# A nanobody against a *Gimesia* zinc-finger protein

The starting design was a 126-residue nanobody, modelled with all three CDR loops against a transcription factor zinc-finger domain-containing protein from *Gimesia*, possibly a single domain of it. All structures and binding outcomes here were computed, not measured.

Target: MFYYIEELCPICRTGLIGFRMCSDNKTIALLCDECGSVWLNFEEISVESALFPESPEYYVEQLQSSLALSTGAKWATKDEIDTAGFTNLIAGESDSISD

Starting nanobody: QVQLVESGGGSVQAGGSLRLSCAASGNIDSIFRMGWFRQAPGKEREGVAALYVVVGRTYYADSVKGRFTVSLDNAKNTVYLQMNSLKPEDTALYYCAAAVPSRGFDFDIFGKYSYWGQGTQVTVSA

Predicted complex (target, then binder):
């Protein structure tokens, strides 16, 4: 199950922004499922605040953690989002988007 | 549909410079990332440079970092590759490519390009 926020991706203008459990299995970042733009501040989803980590690991220095599937990162579960305190940011869900 | 047309290829001596152009037309509003690729005879095609269209963020292969610069002219819908300090090993057919949104981002900045130009030849002599 893929959970997403209300805002559409401002970079590609069509992508859904999902909750990404980083490779540390603790930190949640926001990731566009289509173009790979990343946000760390859940209150500021803008072109100016977007990050584009380097392939292939998609490492984010500010988090000291990676977002790529190959590093063990994944789309966060409902329980992980709830535990992180972001339940109110969930705008919808999809079962057609997966790792 | 997106059409990409490269130009600016040619022959140059080592140490020289060339600027490649890639004019985009068609449904260009869907493009979020442009890339330059190259393929030398007998080798696999490799990513050279990429540019995120809206934010202007750029990436380079290690082999060209500091020598090549990718840029975009939004008014002309044209991406450029400025190639300086050229070496014989830069000899290749250079391609422009465009990425449009598609589900399942794969964490490869040089992956999932949907539209490709015909290529322009760059030849660098010793």
């Amino acid at each position: 199950m893929f959970y997403y926020i209300e805002e559409l991706c401002p970079i590609c203008r069509t992508g859904l922004i999902g909750f990404r459990m980083c490779s540390d299995n603790k930190t949640i970042a926001l990731l566009c499922d289509e173009c790979g733009s990343v946000w760390l501040n859940f209150e500021e989803i803008s072109v100016e605040s977007a990050l584009f980590p380097e392939s292939p690991e998609y490492y984010v220095e500010q988090l000291q953690s990676s977002l790529a599937l190959s590093t063990g990162a994944k789309w966060a579960t409902k329980d992980e989002i709830d535990t992180a305190g972001f339940t109110n940011l969930i705008a919808g869900e999809s079962d057609s988007i997966s790792d | 549909q997106v059409q990409l047309v490269e130009s600016g290829g040619g022959s140059v001596q080592a140490g020289g410079s060339l600027r490649l152009s890639c004019a985009a037309s068609g449904n260009i509003d869907s493009i979020f990332r442009m890339g330059w690729f190259r393929q030398a005879p007998g080798k696999e095609r490799e990513g050279v440079a990429a540019l995120y269209v809206v934010v202007g963020r750029t990436y380079y292969a290690d082999s060209v970092k500091g020598r090549f610069t990718v840029s975009l002219d939004n008014a002309k819908n044209t991406v450029y590759l400025q190639m300086n300090s050229l070496k014989p090993e830069d000899t290749a057919l250079y391609y422009c490519a465009a990425a449009v949104p598609s589900r399942g981002f794969d964490f490869d900045i040089f992956g999932k390009y949907s539209y490709w130009g015909q290529g322009t030849q760059v030849t660098v002599s010793a």

Numbering runs sequentially along each chain rather than by an antibody scheme. CDR1 lay against the target's Cys12, Arg13 and Cys35, and CDR2 covered its Val47 and Phe52. CDR3 made backbone hydrogen bonds to the target's Asp33 and Ser55 and laid two phenylalanines against its Tyr58. Each mutant altered the working design, the best nanobody so far.

## The aromatic contacts

Tyrosine 59 went to serine and phenylalanine 107 to leucine. Judged against the working design, the predicted hold was looser. The mutant had no reliable pose. In CDR2, Tyr59 had touched the target's Phe52 and Glu54, while CDR3's Phe107 had nestled among the target's Arg20, Leu31, Tyr58, Leu67 and Ala68. Losing either ring could have been responsible.

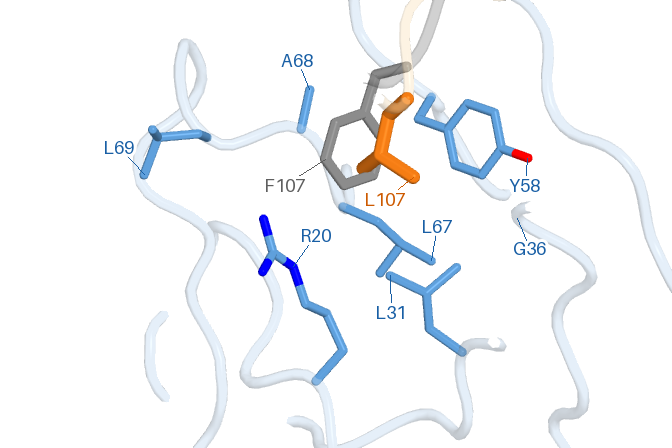
Phenylalanine 107 to leucine, with the old side chain gray, the new one orange, and target residues including Leu31 and Tyr58 blue. These views use one predicted model apiece and draw its polar contacts as dashes; the text follows the consensus of the predictions, so the two can differ.

I'd call phenylalanine 105 to serine a loser for predicted binding. This CDR3 ring had rested on the target's Cys35, Gly36 and Tyr58, and without it the placement became uncertain. Serine could still offer the backbone hydrogen bond to the target's Asp33, so the missing nonpolar surface probably mattered.

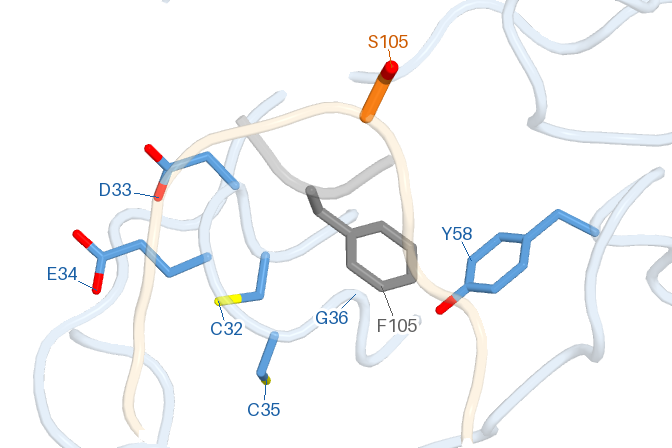
Phenylalanine 105 to serine, near the target's Cys35, Gly36 and Tyr58.

When it came to tyrosine 52 to proline with aspartate 108 to threonine, predicted binding got worse. No dependable complex emerged. The binder's Tyr52 had leaned on the target's Phe52, whereas Asp108 only grazed the target's Ser55. Proline may have distorted CDR2, but it was not tested alone.

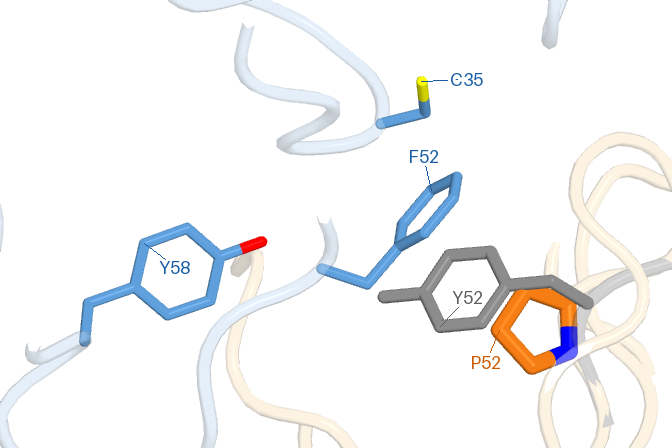
Tyrosine 52 to proline, overlaid on the earlier pose beside the target's Cys35, Phe52 and Tyr58.

## Around the target's cysteines

Phenylalanine 32 to lysine with glycine 104 to histidine was worth a look, because it impaired predicted binding. CDR1's Phe32 had covered the target's Cys12 and Cys35, and CDR3's Gly104 had bonded backbone to backbone with the target's Asp33. A charge over the cysteines or crowding in CDR3 could explain why the model could not settle on a pose.

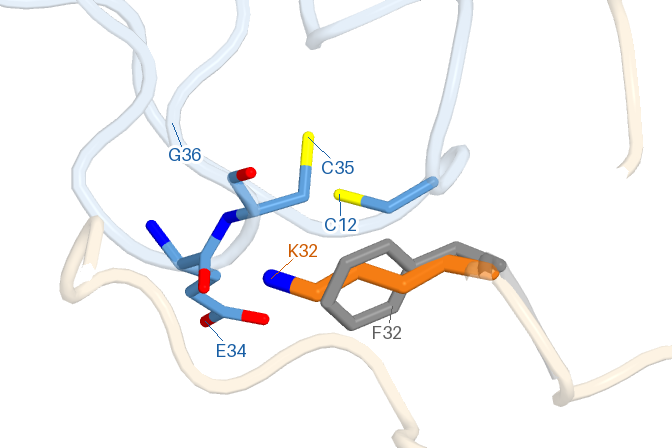
Phenylalanine 32 to lysine, overlaid on the earlier pose near the target's Cys12 and Cys35.

After tyrosine 59 to asparagine and arginine 103 to methionine, predicted binding was on par with the working design's. Asn59 only brushed the target's Glu54, and Met103 traded packing on the target's Ile97 for a faint touch on Glu34. Meanwhile, the binder's Pro101 reached the target's Thr14, and Ser102 gained a backbone hydrogen bond to Glu34, perhaps compensating. Neither mutation was kept.

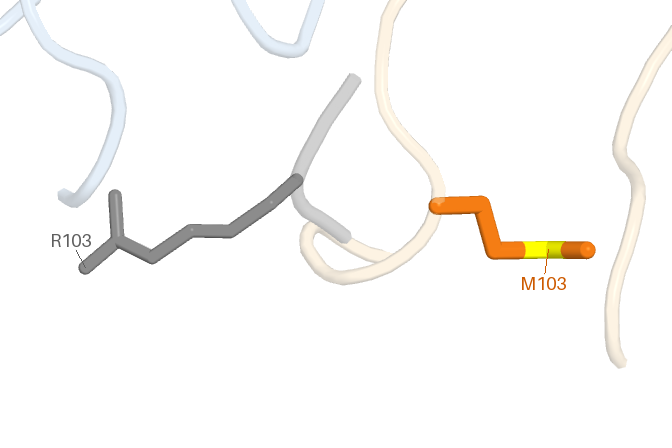
Arginine 103 to methionine, with the old binder laid onto the new pose and no target residue close enough to draw.

Valine 55 went to leucine and glycine 104 to aspartate. Against the working design, the modelled hold was looser. CDR2's Val55 had fitted against the target's Val47 and Phe52, but the mutant could not be placed reliably. Leucine may have been too long, or aspartate unwelcome beside the target's acidic Asp33 and Glu34.

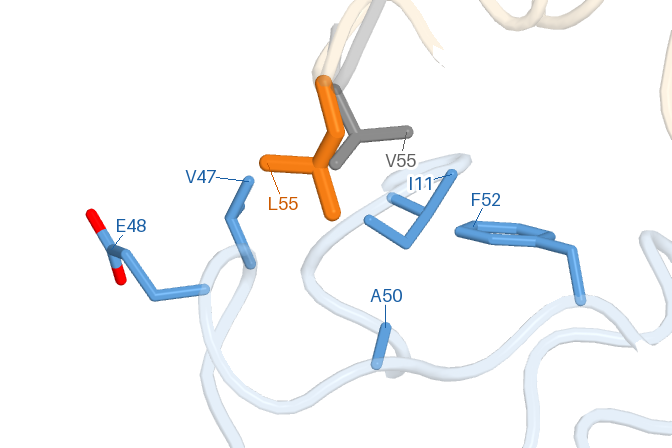
Valine 55 to leucine, overlaid on the earlier pose near the target's Val47 and Phe52.

## The edge of CDR1

I'd call isoleucine 28 to threonine neutral for predicted binding. Neither side chain made a lasting target contact, which probably explains why added polarity mattered so little. The working design kept isoleucine.

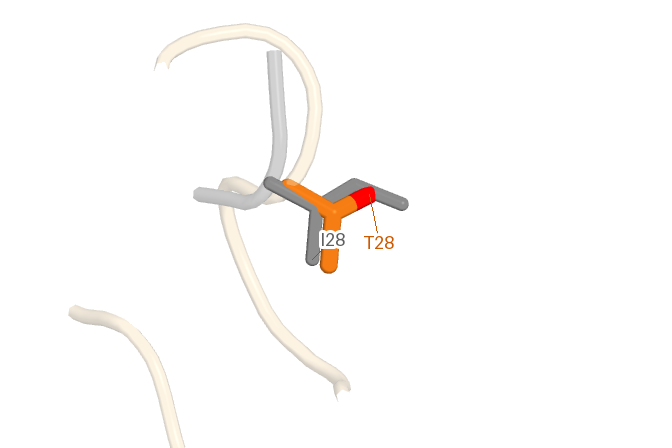
Isoleucine 28 to threonine, with no target residue close enough to draw.

## The faces around the target's Tyr58 and Phe52

With arginine 103 to lysine and phenylalanine 107 to lysine, predicted binding got worse. The pose became doubtful. The first mutation preserved a charge, while the second put one where a ring had met the target's Leu31, Tyr58 and Leu67, close to positive Arg20. That makes Lys107 the likelier cause, though it was not isolated.

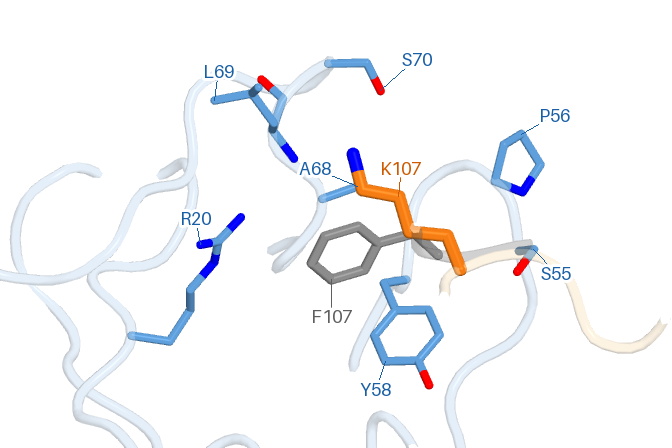
Phenylalanine 107 to lysine, near the target's Arg20, Tyr58 and Ala68.

Tyrosine 59 to leucine with phenylalanine 107 to methionine deserved a look, because it weakened predicted binding. Both replacements were hydrophobic, yet no convincing pose resulted. Every mutant lacking Phe107 had fared poorly, whereas one lacking Tyr59 had held level. This suggested a need for the flat ring at 107, although each test included a second mutation.

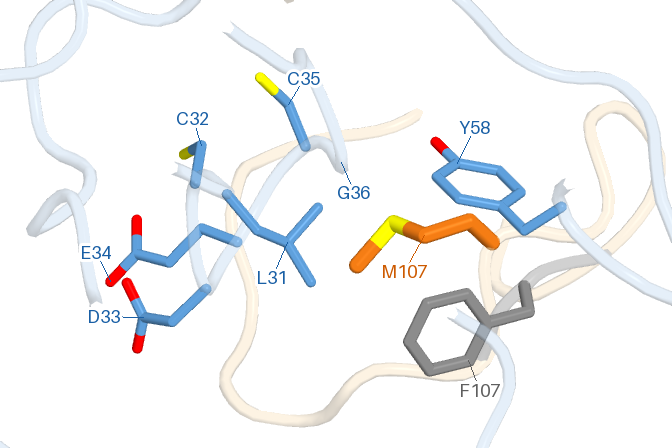
Phenylalanine 107 to methionine, near the target's Leu31, Gly36 and Tyr58.

After tyrosine 52 to valine, computed binding was about equal to the working design's. Valine still packed against the target's Phe52, so that contact apparently did not require an aromatic ring. Tyrosine stayed in the working design.

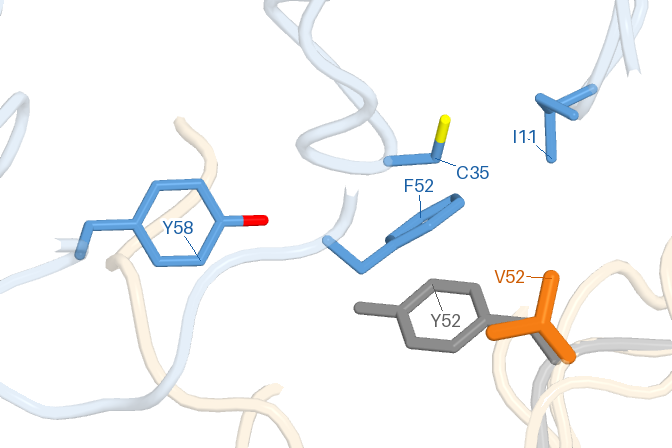
Tyrosine 52 to valine, beside the target's Cys35, Phe52 and Tyr58.

## Near the target's Ile11, Arg13 and Glu34

Valine 54 went to isoleucine and serine 102 to glycine. Judged against the working design, the predicted hold was far firmer. CDR2's longer Ile54 kept the target's Val47 and also reached its Ile11. Ser102 had only skimmed the target's Asp33 and Glu34, but now the backbones of Gly102, Arg103 and Gly104 all hydrogen-bonded to Glu34, and the binder's Pro101 met the target's Thr14.

Glycine's flexibility may have let CDR3 wrap around the glutamate, though the two mutations' contributions cannot be separated. Both entered the working design.

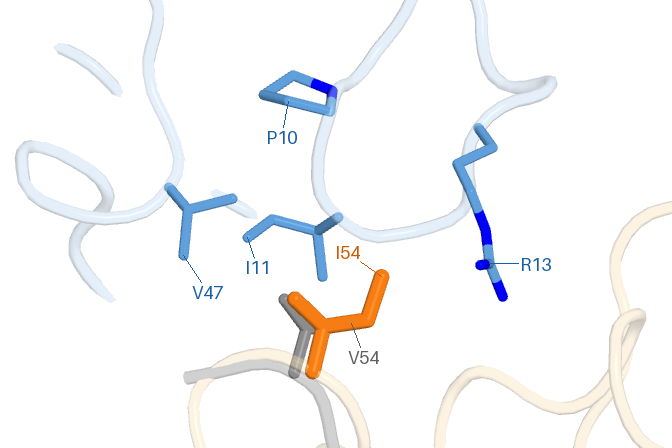
Valine 54 to isoleucine, near the target's Ile11, Arg13 and Val47.

I'd call aspartate 29 to glutamate with aspartate 108 to arginine a heavy loser for predicted binding. No trustworthy pose remained. CDR1's Asp29 had made a backbone hydrogen bond to the target's Arg13, and Asp108 had scarcely met the target's Ser55. Those contacts do not explain so large a loss.

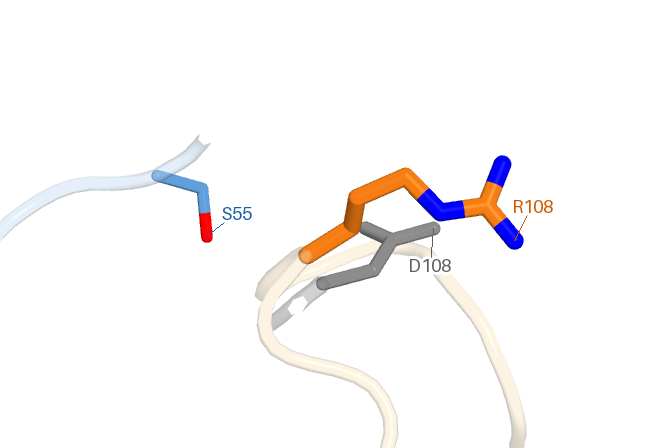
Aspartate 108 to arginine, beside the target's Ser55.

## Along the target's Phe52 to Tyr58

When it came to tyrosine 52 to tryptophan with lysine 112 to asparagine, predicted binding got better. In the working design, Tyr52 had packed on the target's Phe52 and hydrogen-bonded to the backbone of its Cys35. Tryptophan retained only the packing here, and CDR3's position 112 had no steady contact before or after. The broader ring may have fitted better, but the contacts did not show why. Both mutations were carried forward.

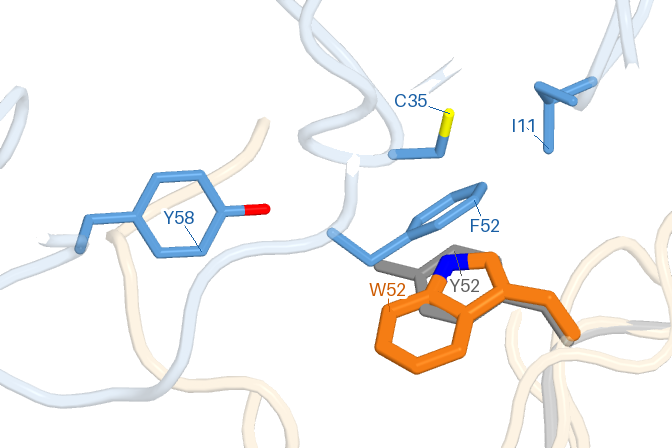
Tyrosine 52 to tryptophan, among the target's Ile11, Cys35, Phe52 and Tyr58.

Tyrosine 59 to glutamate was worth a look, because it impaired predicted binding. Tyrosine had packed on the target's Glu54, and its replacement set one negative charge beside another. Repulsion probably outweighed a contact gained between the binder's Trp52 and the target's Cys35.

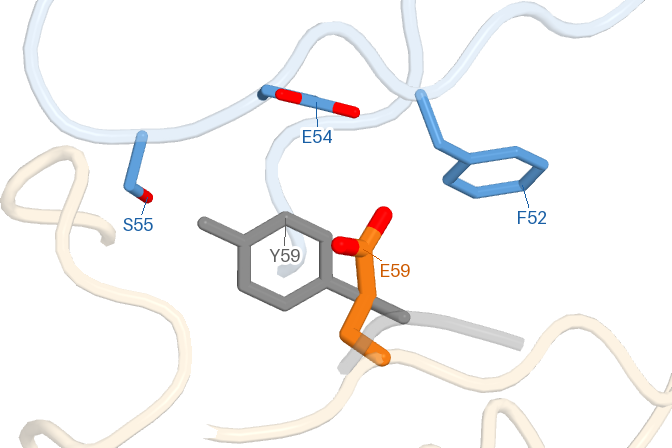
Tyrosine 59 to glutamate, near the target's Phe52, Glu54 and Ser55.

After isoleucine 109 to tryptophan, predicted binding was worse than the working design's. Tryptophan reached the target's Tyr58, but this CDR3 position lost its backbone hydrogen bond to the target's Ser55. The bulky ring presumably shifted the loop, costing more than the new packing returned.

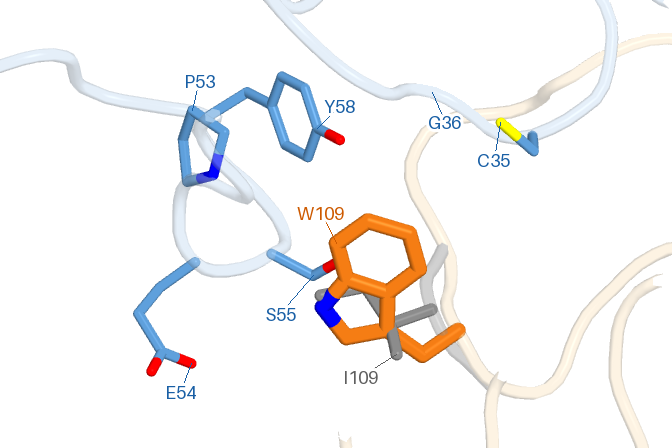
Isoleucine 109 to tryptophan, near the target's Glu54, Ser55 and Tyr58.

Arginine 103 went to asparagine and isoleucine 109 to serine. Against the working design, the predicted hold was much looser. The original residues had made backbone hydrogen bonds to the target's Glu34 and Ser55, respectively, and the mutant had no credible pose. Their side chains may have helped hold CDR3 in shape for those bonds.

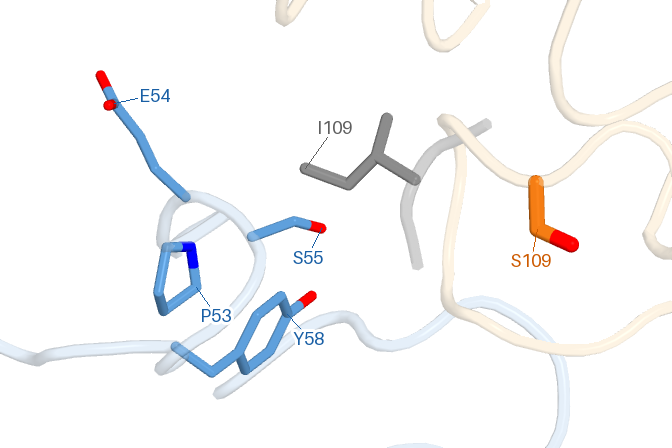
Isoleucine 109 to serine, overlaid on the earlier pose near the target's Glu54, Ser55 and Tyr58.

## The target's Cys35 and Val47 patches

I'd call phenylalanine 105 to tryptophan a clear loser, with predicted binding far worse. Phenylalanine had fitted against the target's Glu34, Cys35, Gly36 and Tyr58, whereas tryptophan left the placement unresolved. Since serine had also done poorly, the site seemed to need a nonpolar group of closely matched size.

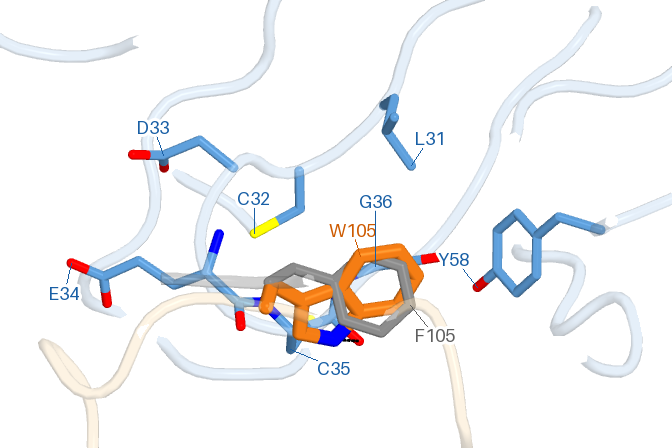
Phenylalanine 105 to tryptophan, near the target's Cys35, Gly36 and Tyr58.

With arginine 33 to tyrosine, predicted binding got much worse. This CDR1 arginine had made only glancing contact with the target's Cys35, too little to explain the loss of a reliable pose. It may have supported neighboring loops or complemented the target's negative charge.

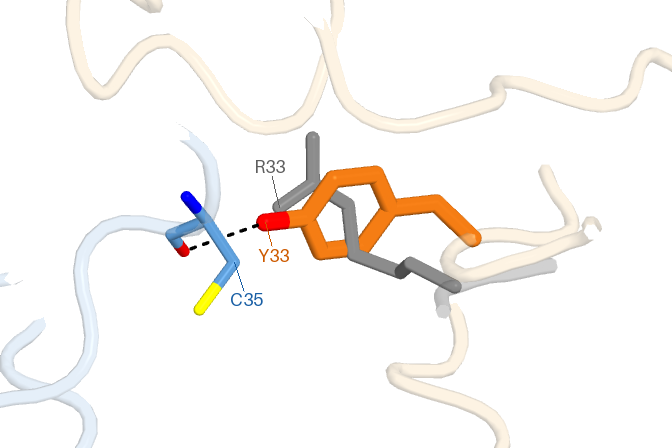
Arginine 33 to tyrosine, beside the target's Cys35.

Valine 55 to proline merited a look, because it greatly improved predicted binding. Proline touched the same target residues, Val47 and Phe52, while the binder's neighboring Ile54 packed on the target's Ile11. With the contacts so similar, proline may have helped by stiffening CDR2 in a suitable shape. The mutation was kept.

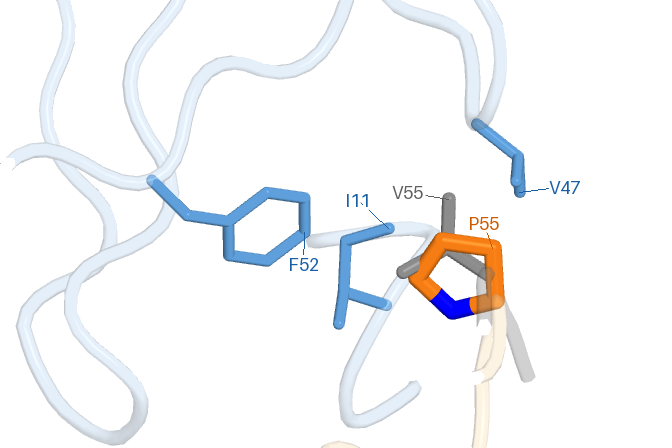
Valine 55 to proline, near the target's Ile11, Val47 and Phe52.

## What the target wants

That mutant was the best design overall, with a confidently modelled interface and far better predicted binding than the start. It carried Trp52, Ile54, Pro55, Gly102 and Asn112. In this model, Trp52 hydrogen-bonded to the target's Cys35 backbone, and the binder's framework Lys65 formed a salt bridge with the target's Glu54.

Final nanobody: QVQLVESGGGSVQAGGSLRLSCAASGNIDSIFRMGWFRQAPGKEREGVAALWVIPGRTYYADSVKGRFTVSLDNAKNTVYLQMNSLKPEDTALYYCAAAVPGRGFDFDIFGNYSYWGQGTQVTVSA

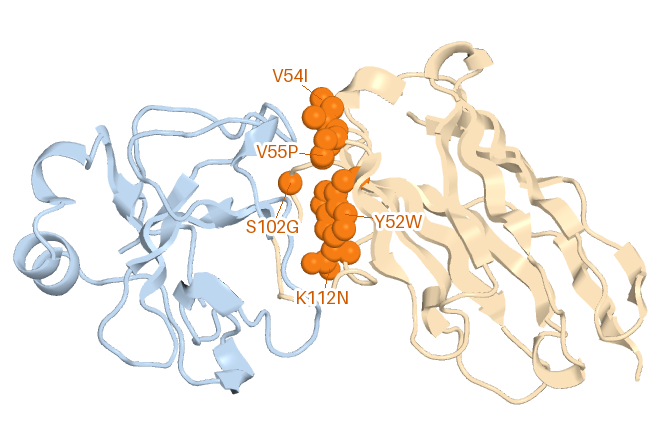
The final complex, with the target pale blue, the binder pale orange and side chains that differ from the start as orange spheres.

In CDR3, the predictions favored phenylalanines at 105 and 107, against the target's Tyr58 and its neighbors. They also favored a backbone able to bond to the target's Asp33, Glu34 and Ser55, with glycines at 102 and 104 and isoleucine at 109.

In CDR2, they favored nonpolar cover for the target's Ile11, Val47 and Phe52, supplied by Trp52, Ile54 and Pro55. In CDR1, they favored keeping Arg33 and, less certainly, Phe32 over the target's cysteines. Preferences at 32, 54, 102, 104 and 107, and for tryptophan at 52, rested on paired mutations.

The predictions argued against serine or tryptophan at 105, tryptophan at 109, tyrosine at 33, and a negative charge at 59 beside the target's Glu54.